# Nanobody substitutions against a bacterial tRNA-specific adenosine deaminase

The target was a bacterial tRNA-specific adenosine deaminase.

Target sequence: MNNHKKPLAATNNVEAAGENDKRWMRLALNQAHKAAAAGETPIGAVVVHAGRVIGRGYNRRETRHDATEHAEIMAIRQASRYLKSWRLTDCELFVTLEPCLMCAGALINARIRRVVYAAADPKGGACGSVVSAQSLPLFHEIICEPGPFATESAELLRAFFKALRTRDRERGSSGQRRKQSLTGQKPISAVTKFLTIDQQEKTHGNN

Starting nanobody, numbered sequentially: QVQLVESGGGLVQPGRSLRLSCAASGYTGGILVMAWYRQAPGKQRELVASIIIVGLTLYADSVKGRFTISRDNGKNTVYLQMNSLKPEDTAVYYCNVPLNDYWGQGTQVTVSS

Structure prediction before any mutation:
Amino acid sequence: MNNHKKPLAATNNVEAAGENDKRWMRLALNQAHKAAAAGETPIGAVVVHAGRVIGRGYNRRETRHDATEHAEIMAIRQASRYLKSWRLTDCELFVTLEPCLMCAGALINARIRRVVYAAADPKGGACGSVVSAQSLPLFHEIICEPGPFATESAELLRAFFKALRTRDRERGSSGQRRKQSLTGQKPISAVTKFLTIDQQEKTHGNN
Amino acid sequence: QVQLVESGGGLVQPGRSLRLSCAASGYTGGILVMAWYRQAPGKQRELVASIIIVGLTLYADSVKGRFTISRDNGKNTVYLQMNSLKPEDTAVYYCNVPLNDYWGQGTQVTVSS
Repeated sequence: MNNHKKPLAATNNVEAAGENDKRWMRLALNQAHKAAAAGETPIGAVVVHAGRVIGRGYNRRETRHDATEHAEIMAIRQASRYLKSWRLTDCELFVTLEPCLMCAGALINARIRRVVYAAADPKGGACGSVVSAQSLPLFHEIICEPGPFATESAELLRAFFKALRTRDRERGSSGQRRKQSLTGQKPISAVTKFLTIDQQEKTHGNN
Repeated sequence: QVQLVESGGGLVQPGRSLRLSCAASGYTGGILVMAWYRQAPGKQRELVASIIIVGLTLYADSVKGRFTISRDNGKNTVYLQMNSLKPEDTAVYYCNVPLNDYWGQGTQVTVSS
């Protein structure tokens, strides 16, 4: 039974807005954990409607060979299937990293009311860091604001990229380059792409 | 060379407990995520539980409330406490470090009357 018009008195868990934001961001962090376990950048998102999580997503660019498979995109697609609508009216998105320009645009298109992000992204964030997509005079006004667990999210991301760099150094210093074919035996993009991203000042000679 | 060594498997009756351990050796860096997978005969390998360096844990729905993953402080060792075992839990259990694609040889768990 899908209840988009749930009576306010029917659910007590939406009465503590600040505690609910922490609850939803913890669920987004769990999605980030799934990404990390899959060898993906640990970014996770959830979509909330009427006190319920109706969409979940984590980064899958490497696994899906698709640059658009960001956590936010996965989460809003799932939410749209749940509501049977492209309009995610009165939905809120919680994400562990500030959305990039692509995702901010997608959230505006989907009519998301509010985006809450944990860690800021100074290199690519479109909710205040590099640009403020919410300030553009577009057809839909979206609220973008920082939320809980910024430190924890940033630490997770730093630990992930450090682990990637360490693995690359171990492979190089051990003299064991993986010269084995990357076709058919292991997902090429999940691991190799992370090493390349982590070493952007270095030329990407280990593709 | 990094090696992952699982131990603690065995044959047990339904409702009993086992504790698996996985020790990582030959490692020169920190481990971000350690995970347990299992593979039953004729089935695909599936995630059972994982633990990440910042303390977060994830579980497959089929084991929530029965299994607990933990890690030893200051060591590259993880444990899987498996309580209330069912015949459906019968599988080879593998320790895994996903980012580095390291796998152990596996330990057999058999739950049978």

Nothing was measured in the lab, and all structures and outcomes here were computed predictions.

## Variant 1: threonine in place of Asp101

Threonine replaced Asp101, a residue in the binder's CDR3 that only grazed target Arg178. Predicted affinity decreased, and the starting design remained the parent. The variant could not be placed reliably on the target, and so faint an original contact did not explain the loss.

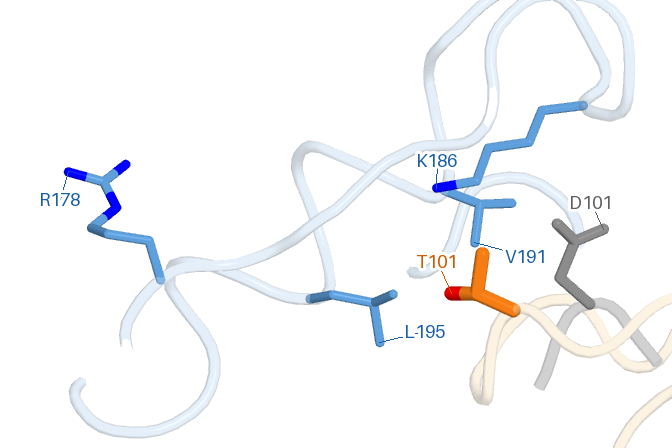
Threonine (orange) in place of Asp101 (gray), with target Arg178, Lys186, Val191 and Leu195 in blue. These views use one predicted model apiece and draw its polar contacts as dashes; the description keeps to bonds found in a majority of the models.

## Variant 2: proline in place of Gly30

Gly30 in CDR1, which had no consistent contact with the target, became proline. The substitution was computed to be favorable and was carried forward. Pro30 rested against target Lys162 and Ala163, and the binder shifted so that its Leu99 met target Arg167. Proline probably supplied a surface that glycine lacked, and may also have stiffened the loop.

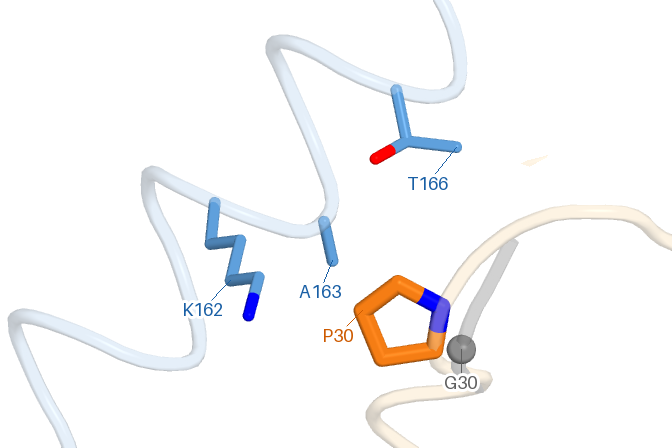
Proline in place of Gly30, with target Lys162, Ala163 and Thr166.

## Variant 3: alanine in place of Thr57

Alanine was put in place of Thr57, a CDR2 residue that brushed target His33. This variant outperformed the parent in silico and replaced it. Ala57 made no lasting contact, so the contacts left the gain unexplained, although the binder did settle differently.

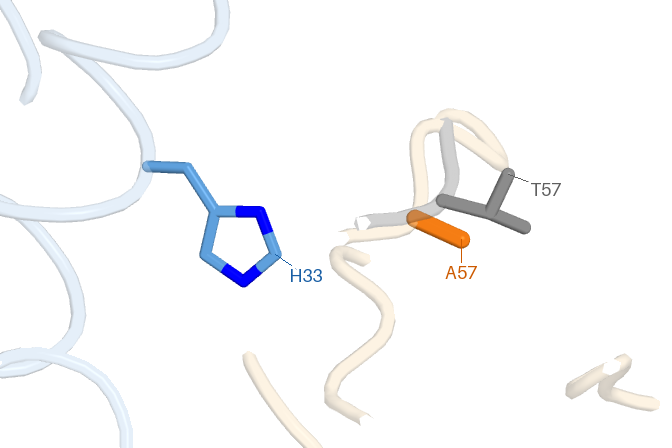
Alanine in place of Thr57, with target His33.

## Variant 4: tyrosine in place of Ser50

Ser50 in CDR2, hydrogen-bonded to target His33, was changed to tyrosine. Predicted affinity decreased sharply, and serine was kept. No dependable binding arrangement emerged. The large ring probably could not fit where serine's short side chain had reached the histidine.

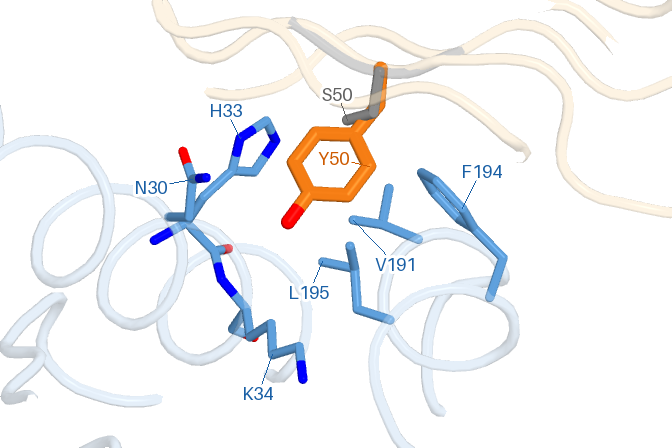
Tyrosine in place of Ser50, overlaid on the parent's pose, with target Asn30, His33, Lys34 and Phe194.

## Variant 5: valine in place of Leu58

Valine took the place of Leu58, which lay in CDR2 against target Asn30 and His33. The variant came out behind in the prediction and was dropped. Val58 touched target Phe194 instead, suggesting that the shorter side chain could not reach the helix carrying Asn30 and His33.

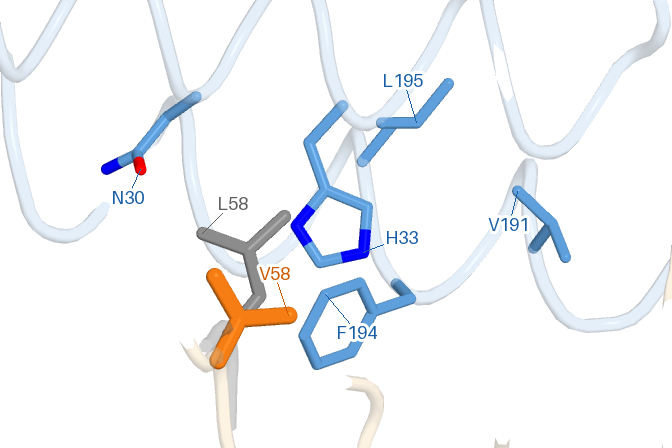
Valine in place of Leu58, with target Asn30, His33 and Phe194.

## Variant 6: glutamine in place of Val54, alanine in place of Leu56

Two CDR2 residues changed together, Val54 to glutamine and Leu56 to alanine. Val54 had lain against target Glu152 and Glu155, and Leu56 against target Arg26 and Leu29. Predicted affinity stayed about the same, and neither substitution was kept.

With the binder repositioned, Gln54 hydrogen-bonded to the backbone of target Glu152 and contacted Leu156, while Ala56 only skimmed target His33. The new bond may have offset the lost packing, but the two effects were not separated.

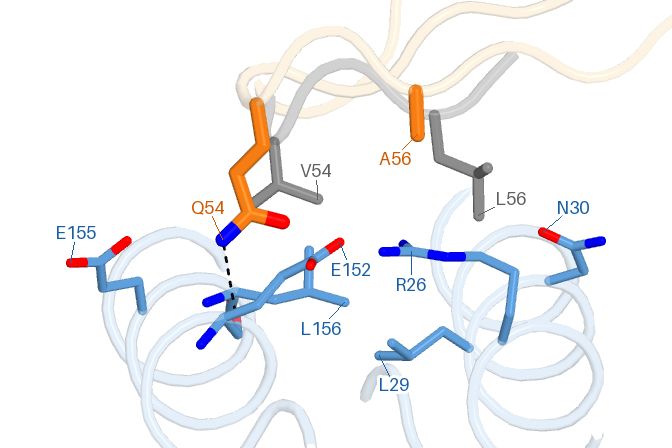
Glutamine in place of Val54 and alanine in place of Leu56, with target Arg26, Leu29, Glu152, Glu155 and Leu156.

## Variant 7: phenylalanine in place of Val33

Phenylalanine replaced Val33, a CDR1 residue seated on target Ala36. The substitution was computed to be strongly unfavorable and was discarded. The model found no convincing placement for this binder. Valine's contact with an alanine implied a close approach to the helix, probably too close for an aromatic ring.

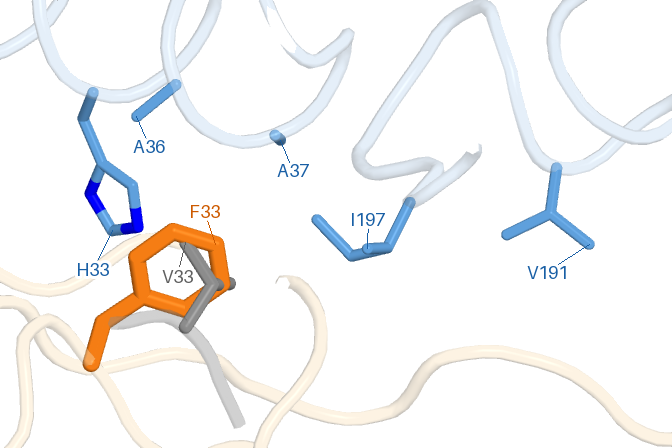
Phenylalanine in place of Val33, with target His33, Ala36 and Ala37.

## Variant 8: glutamate in place of Val54, phenylalanine in place of Tyr59

In CDR2, Val54 became glutamate and Tyr59 became phenylalanine. The valine had contacted target Glu152 and Glu155, whereas the tyrosine had no regular partner. The pair underperformed the parent by a wide margin in silico and was not retained.

The binder moved, leaving Glu54 in marginal contact with target Leu156 and Phe59 still unengaged. Repulsion between Glu54 and the target glutamates was a plausible cause, though a contribution from Phe59 could not be excluded.

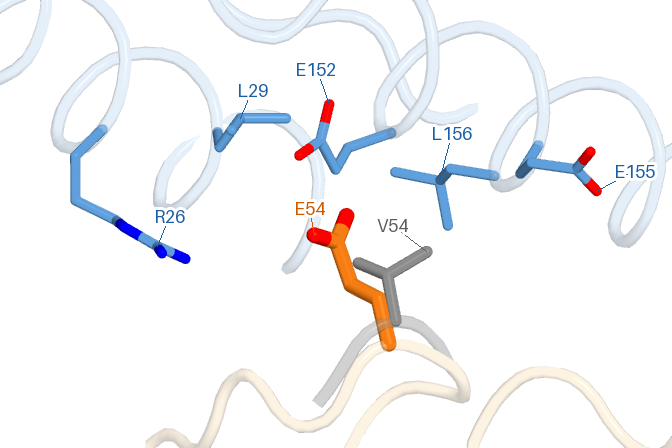
Glutamate in place of Val54, with target Glu152, Glu155 and Leu156.

## Variant 9: valine in place of Ile52

Ile52 in CDR2, which touched target His33 and Leu156, was shortened to valine. The variant came out roughly level in the prediction, and the parent stood. Val52 kept both partners, so isoleucine's extra carbon appeared to add little.

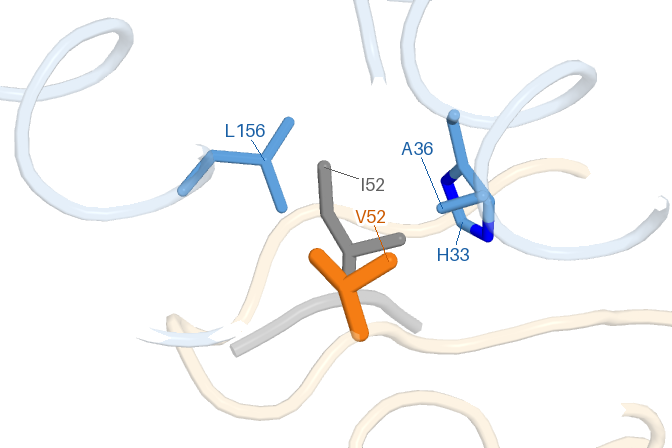
Valine in place of Ile52, with target His33, Ala36 and Leu156.

## Variant 10: phenylalanine in place of Leu32

Phenylalanine was tried in place of Leu32, a CDR1 residue nestled among target Ala36, Ala159 and Phe160. A large decrease in predicted affinity followed, and leucine stayed.

Phe32 kept those partners and added target Leu156 and Ala163, but the binder shifted. Its Leu99 lost contact with target Arg167, and its Tyr102 lost a hydrogen bond to target Glu170, which bonded to binder Thr28 instead. The ring seemingly made room for itself at the expense of CDR3, so more local contact did not mean a better modelled interface.

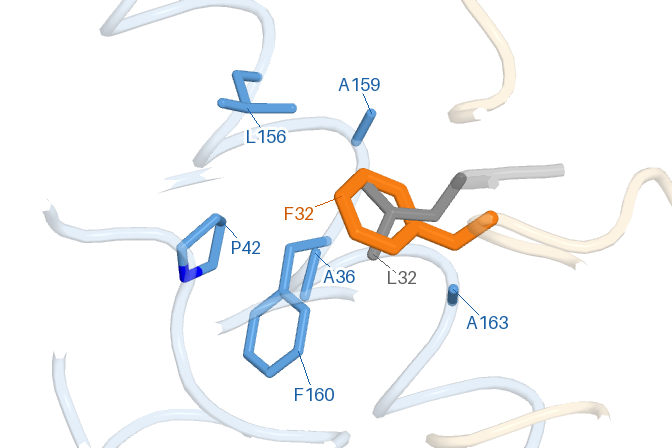
Phenylalanine in place of Leu32, with target Ala36, Leu156, Ala159, Phe160 and Ala163.

## Variant 11: histidine in place of Tyr59

Histidine replaced Tyr59, which had no persistent target contact. The substitution was computed to be about neutral and was not adopted. His59 likewise found no partner. This tolerance pointed toward Glu54 as the likelier problem in variant 8, without proving it.

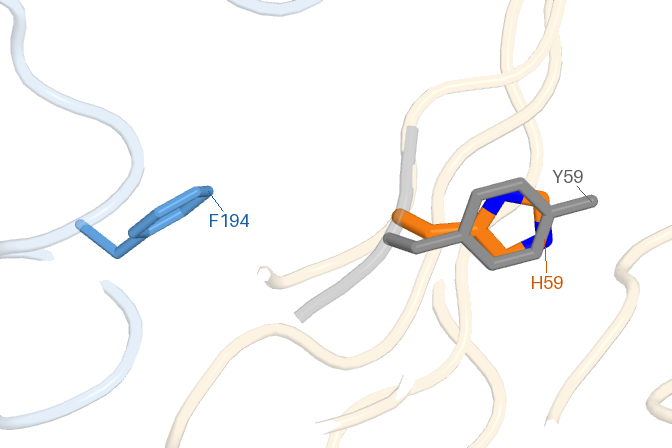
Histidine in place of Tyr59, with target Phe194.

## Variant 12: tryptophan in place of Leu32

Leu32, still set among target Ala36, Ala159 and Phe160, was changed to tryptophan. The variant came out far behind in the prediction and was dropped. It gave no reliable bound structure. Together with the phenylalanine result, this suggested a space that fitted leucine but was too tight for aromatic rings.

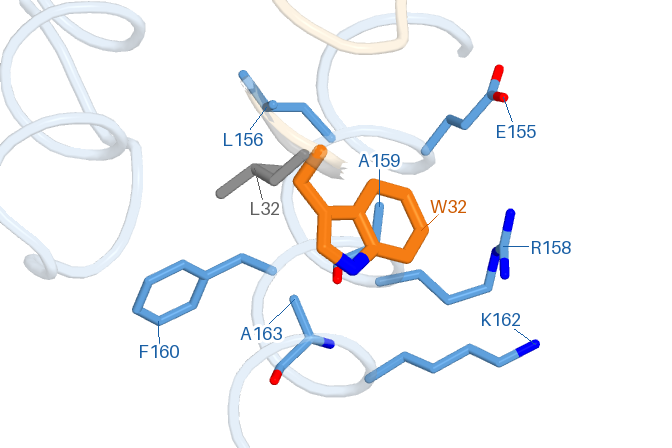
Tryptophan in place of Leu32, overlaid on the parent's pose, with target Leu156, Ala159, Phe160 and Ala163.

## Variant 13: leucine in place of Pro98, phenylalanine in place of Leu99

In CDR3, leucine replaced Pro98, which lightly touched target Ala37, and phenylalanine replaced Leu99, which lay against target Ala163, Leu164 and Arg167. Predicted affinity decreased, leaving the parent unchanged.

Leu98 contacted target Ala37 and Lys186, and Phe99 contacted target Gly39, Leu164 and Arg167. Binder Tyr102 lost its hydrogen bond to target Glu170. Added bulk or the loss of proline's rigidity may have disturbed the loop, but neither substitution could be singled out.

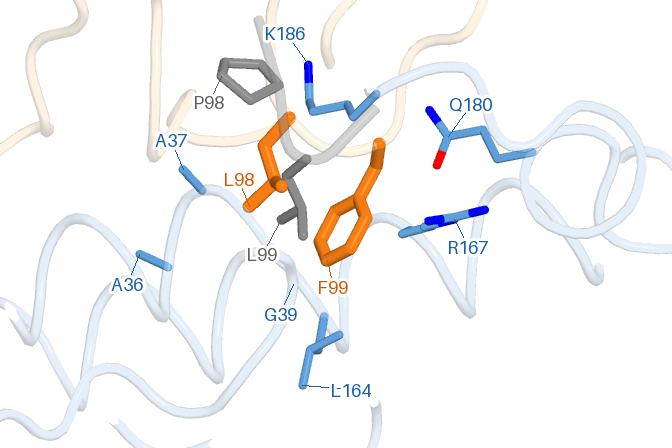
Leucine in place of Pro98 and phenylalanine in place of Leu99, with target Ala37, Gly39, Leu164, Arg167 and Lys186.

## Variant 14: isoleucine in place of Leu56

Leu56, resting on target Arg26 and Leu29, was exchanged for its isomer isoleucine. The variant performed much like the parent in silico and was set aside. After a shift of the binder, Ile56 contacted target Leu29 and its backbone hydrogen-bonded to target His33. That bond perhaps compensated for the lost Arg26 contact.

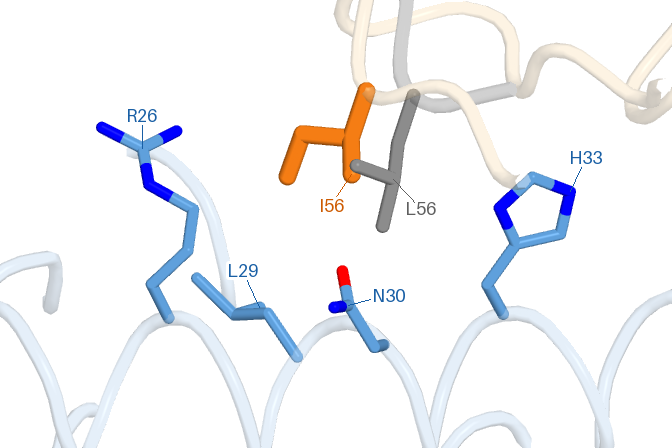
Isoleucine in place of Leu56, with target Arg26, Leu29, Asn30 and His33.

## Variant 15: phenylalanine in place of Leu56

Phenylalanine went in place of the same Leu56, beside target Arg26 and Leu29. Predicted affinity increased greatly, and this variant became the parent.

Phe56 kept both partners and extended to target Phe149 and Glu152. The binder also adjusted, bringing its Leu32 against target Leu156. The ring probably bridged two stretches of the target, reaching an aromatic neighbor that alanine, leucine and isoleucine had not engaged.

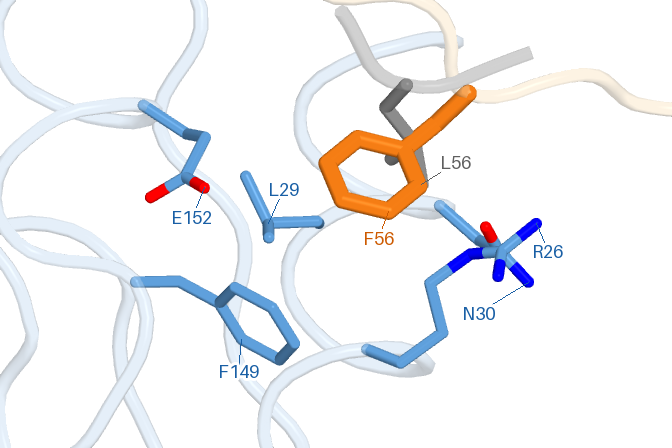
Phenylalanine in place of Leu56, with target Arg26, Leu29, Phe149 and Glu152.

## Variant 16: isoleucine in place of Leu58

Isoleucine replaced Leu58, which contacted target Asn30 and His33. Predicted affinity was essentially unchanged, and leucine was retained.

Ile58 held both contacts and added target Phe194. As the binder moved, its Val33 met target His33, and its Tyr37 leaned on target Ala190 and hydrogen-bonded to that residue's backbone. Binder Leu99 lost a backbone hydrogen bond to target Arg167. Gains and losses apparently balanced, and unlike valine, isoleucine seemed long enough to do leucine's job.

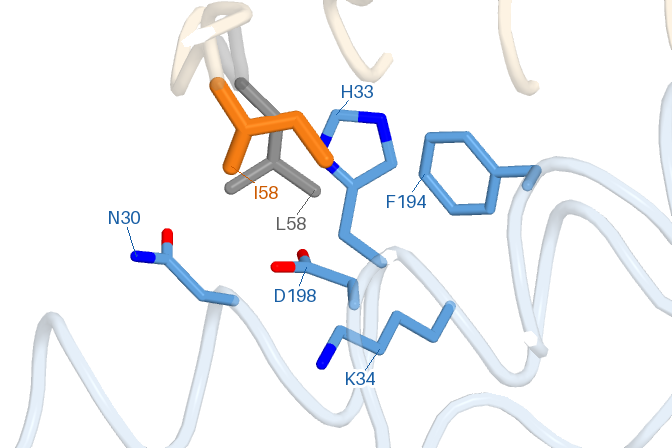
Isoleucine in place of Leu58, with target Asn30, His33 and Phe194.

## Variant 17: isoleucine in place of Thr28, arginine in place of Leu99

Thr28 in CDR1 became isoleucine, and Leu99 in CDR3 became arginine. Thr28 had only grazed target Thr166, while Leu99 had contacted target Ala163 and Leu164 and hydrogen-bonded through its backbone to Arg167. The pair came out ahead in the prediction, and both were kept.

Ile28 settled against target Thr166. Arg99 made a backbone-to-backbone hydrogen bond with target Ala37 and contacted Gly39, although its charge lay near the similarly positive Arg167. In the shifted complex, binder Val33, Leu47 and Ser50 gained contacts with target His33, Ile197 and Phe194, respectively, while binder Leu32 lost target Leu156. The new contacts presumably outweighed any repulsion, but the gain could not be assigned to either substitution.

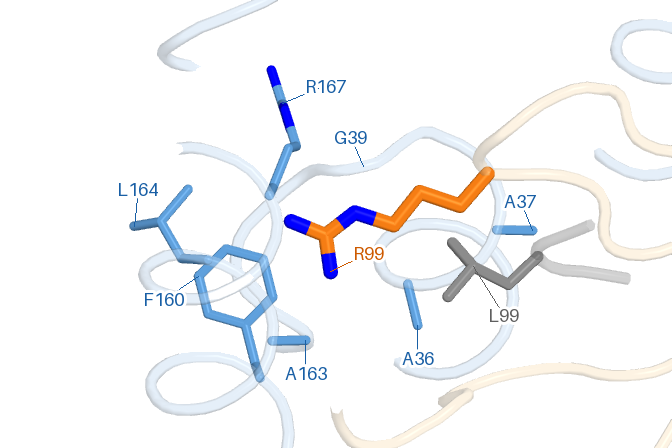
Arginine in place of Leu99, with target Ala37, Gly39, Ala163, Leu164 and Arg167.

## The combined substitutions

Variant 17 was the best design overall and far outperformed the starting nanobody in silico. It carried isoleucine in place of Thr28, proline in place of Gly30, phenylalanine in place of Leu56, alanine in place of Thr57 and arginine in place of Leu99.

Final sequence: QVQLVESGGGLVQPGRSLRLSCAASGYIGPILVMAWYRQAPGKQRELVASIIIVGFALYADSVKGRFTISRDNGKNTVYLQMNSLKPEDTAVYYCNVPRNDYWGQGTQVTVSS

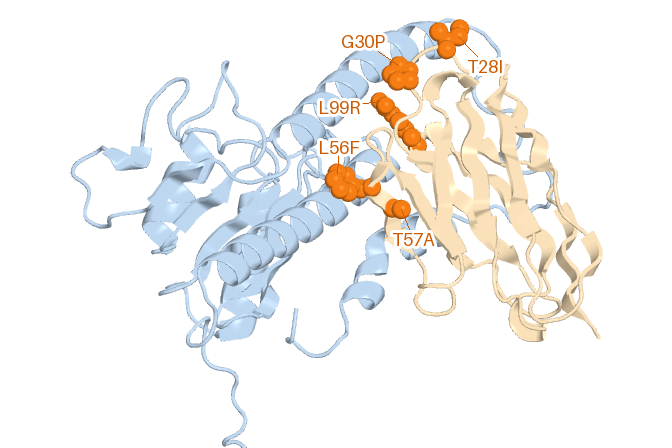
The whole final complex, with the target pale blue, the binder pale orange and the side chains that differ from the start as orange spheres.

The final interface was modelled with confidence and covered a mostly helical surface. CDR1 and CDR2 spanned the target helices around His33 and Ala159, and CDR3 met target Ala37 and Gly39. Binder framework residues Tyr37, Gln44, Arg45, Leu47 and Trp103 engaged the target between Lys186 and Ile197, but were never varied.

The predictions favored an aromatic ring at binder position 56 most strongly, along with proline at 30 and, for unclear reasons, alanine at 57. Ile28 and Arg99 were supported only as a pair. Elsewhere they favored keeping the existing fit: leucine at 32, a compact valine at 33, a small hydrogen-bonding serine at 50, isoleucine or valine at 52, and leucine or isoleucine at 58.

The predictions argued against aromatic bulk at binder positions 32, 33 and 50, shortening Leu58 to valine, and threonine at 101. Leu98 with Phe99 was also disfavored, as, less certainly, was a negative charge at 54 beside target Glu152 and Glu155.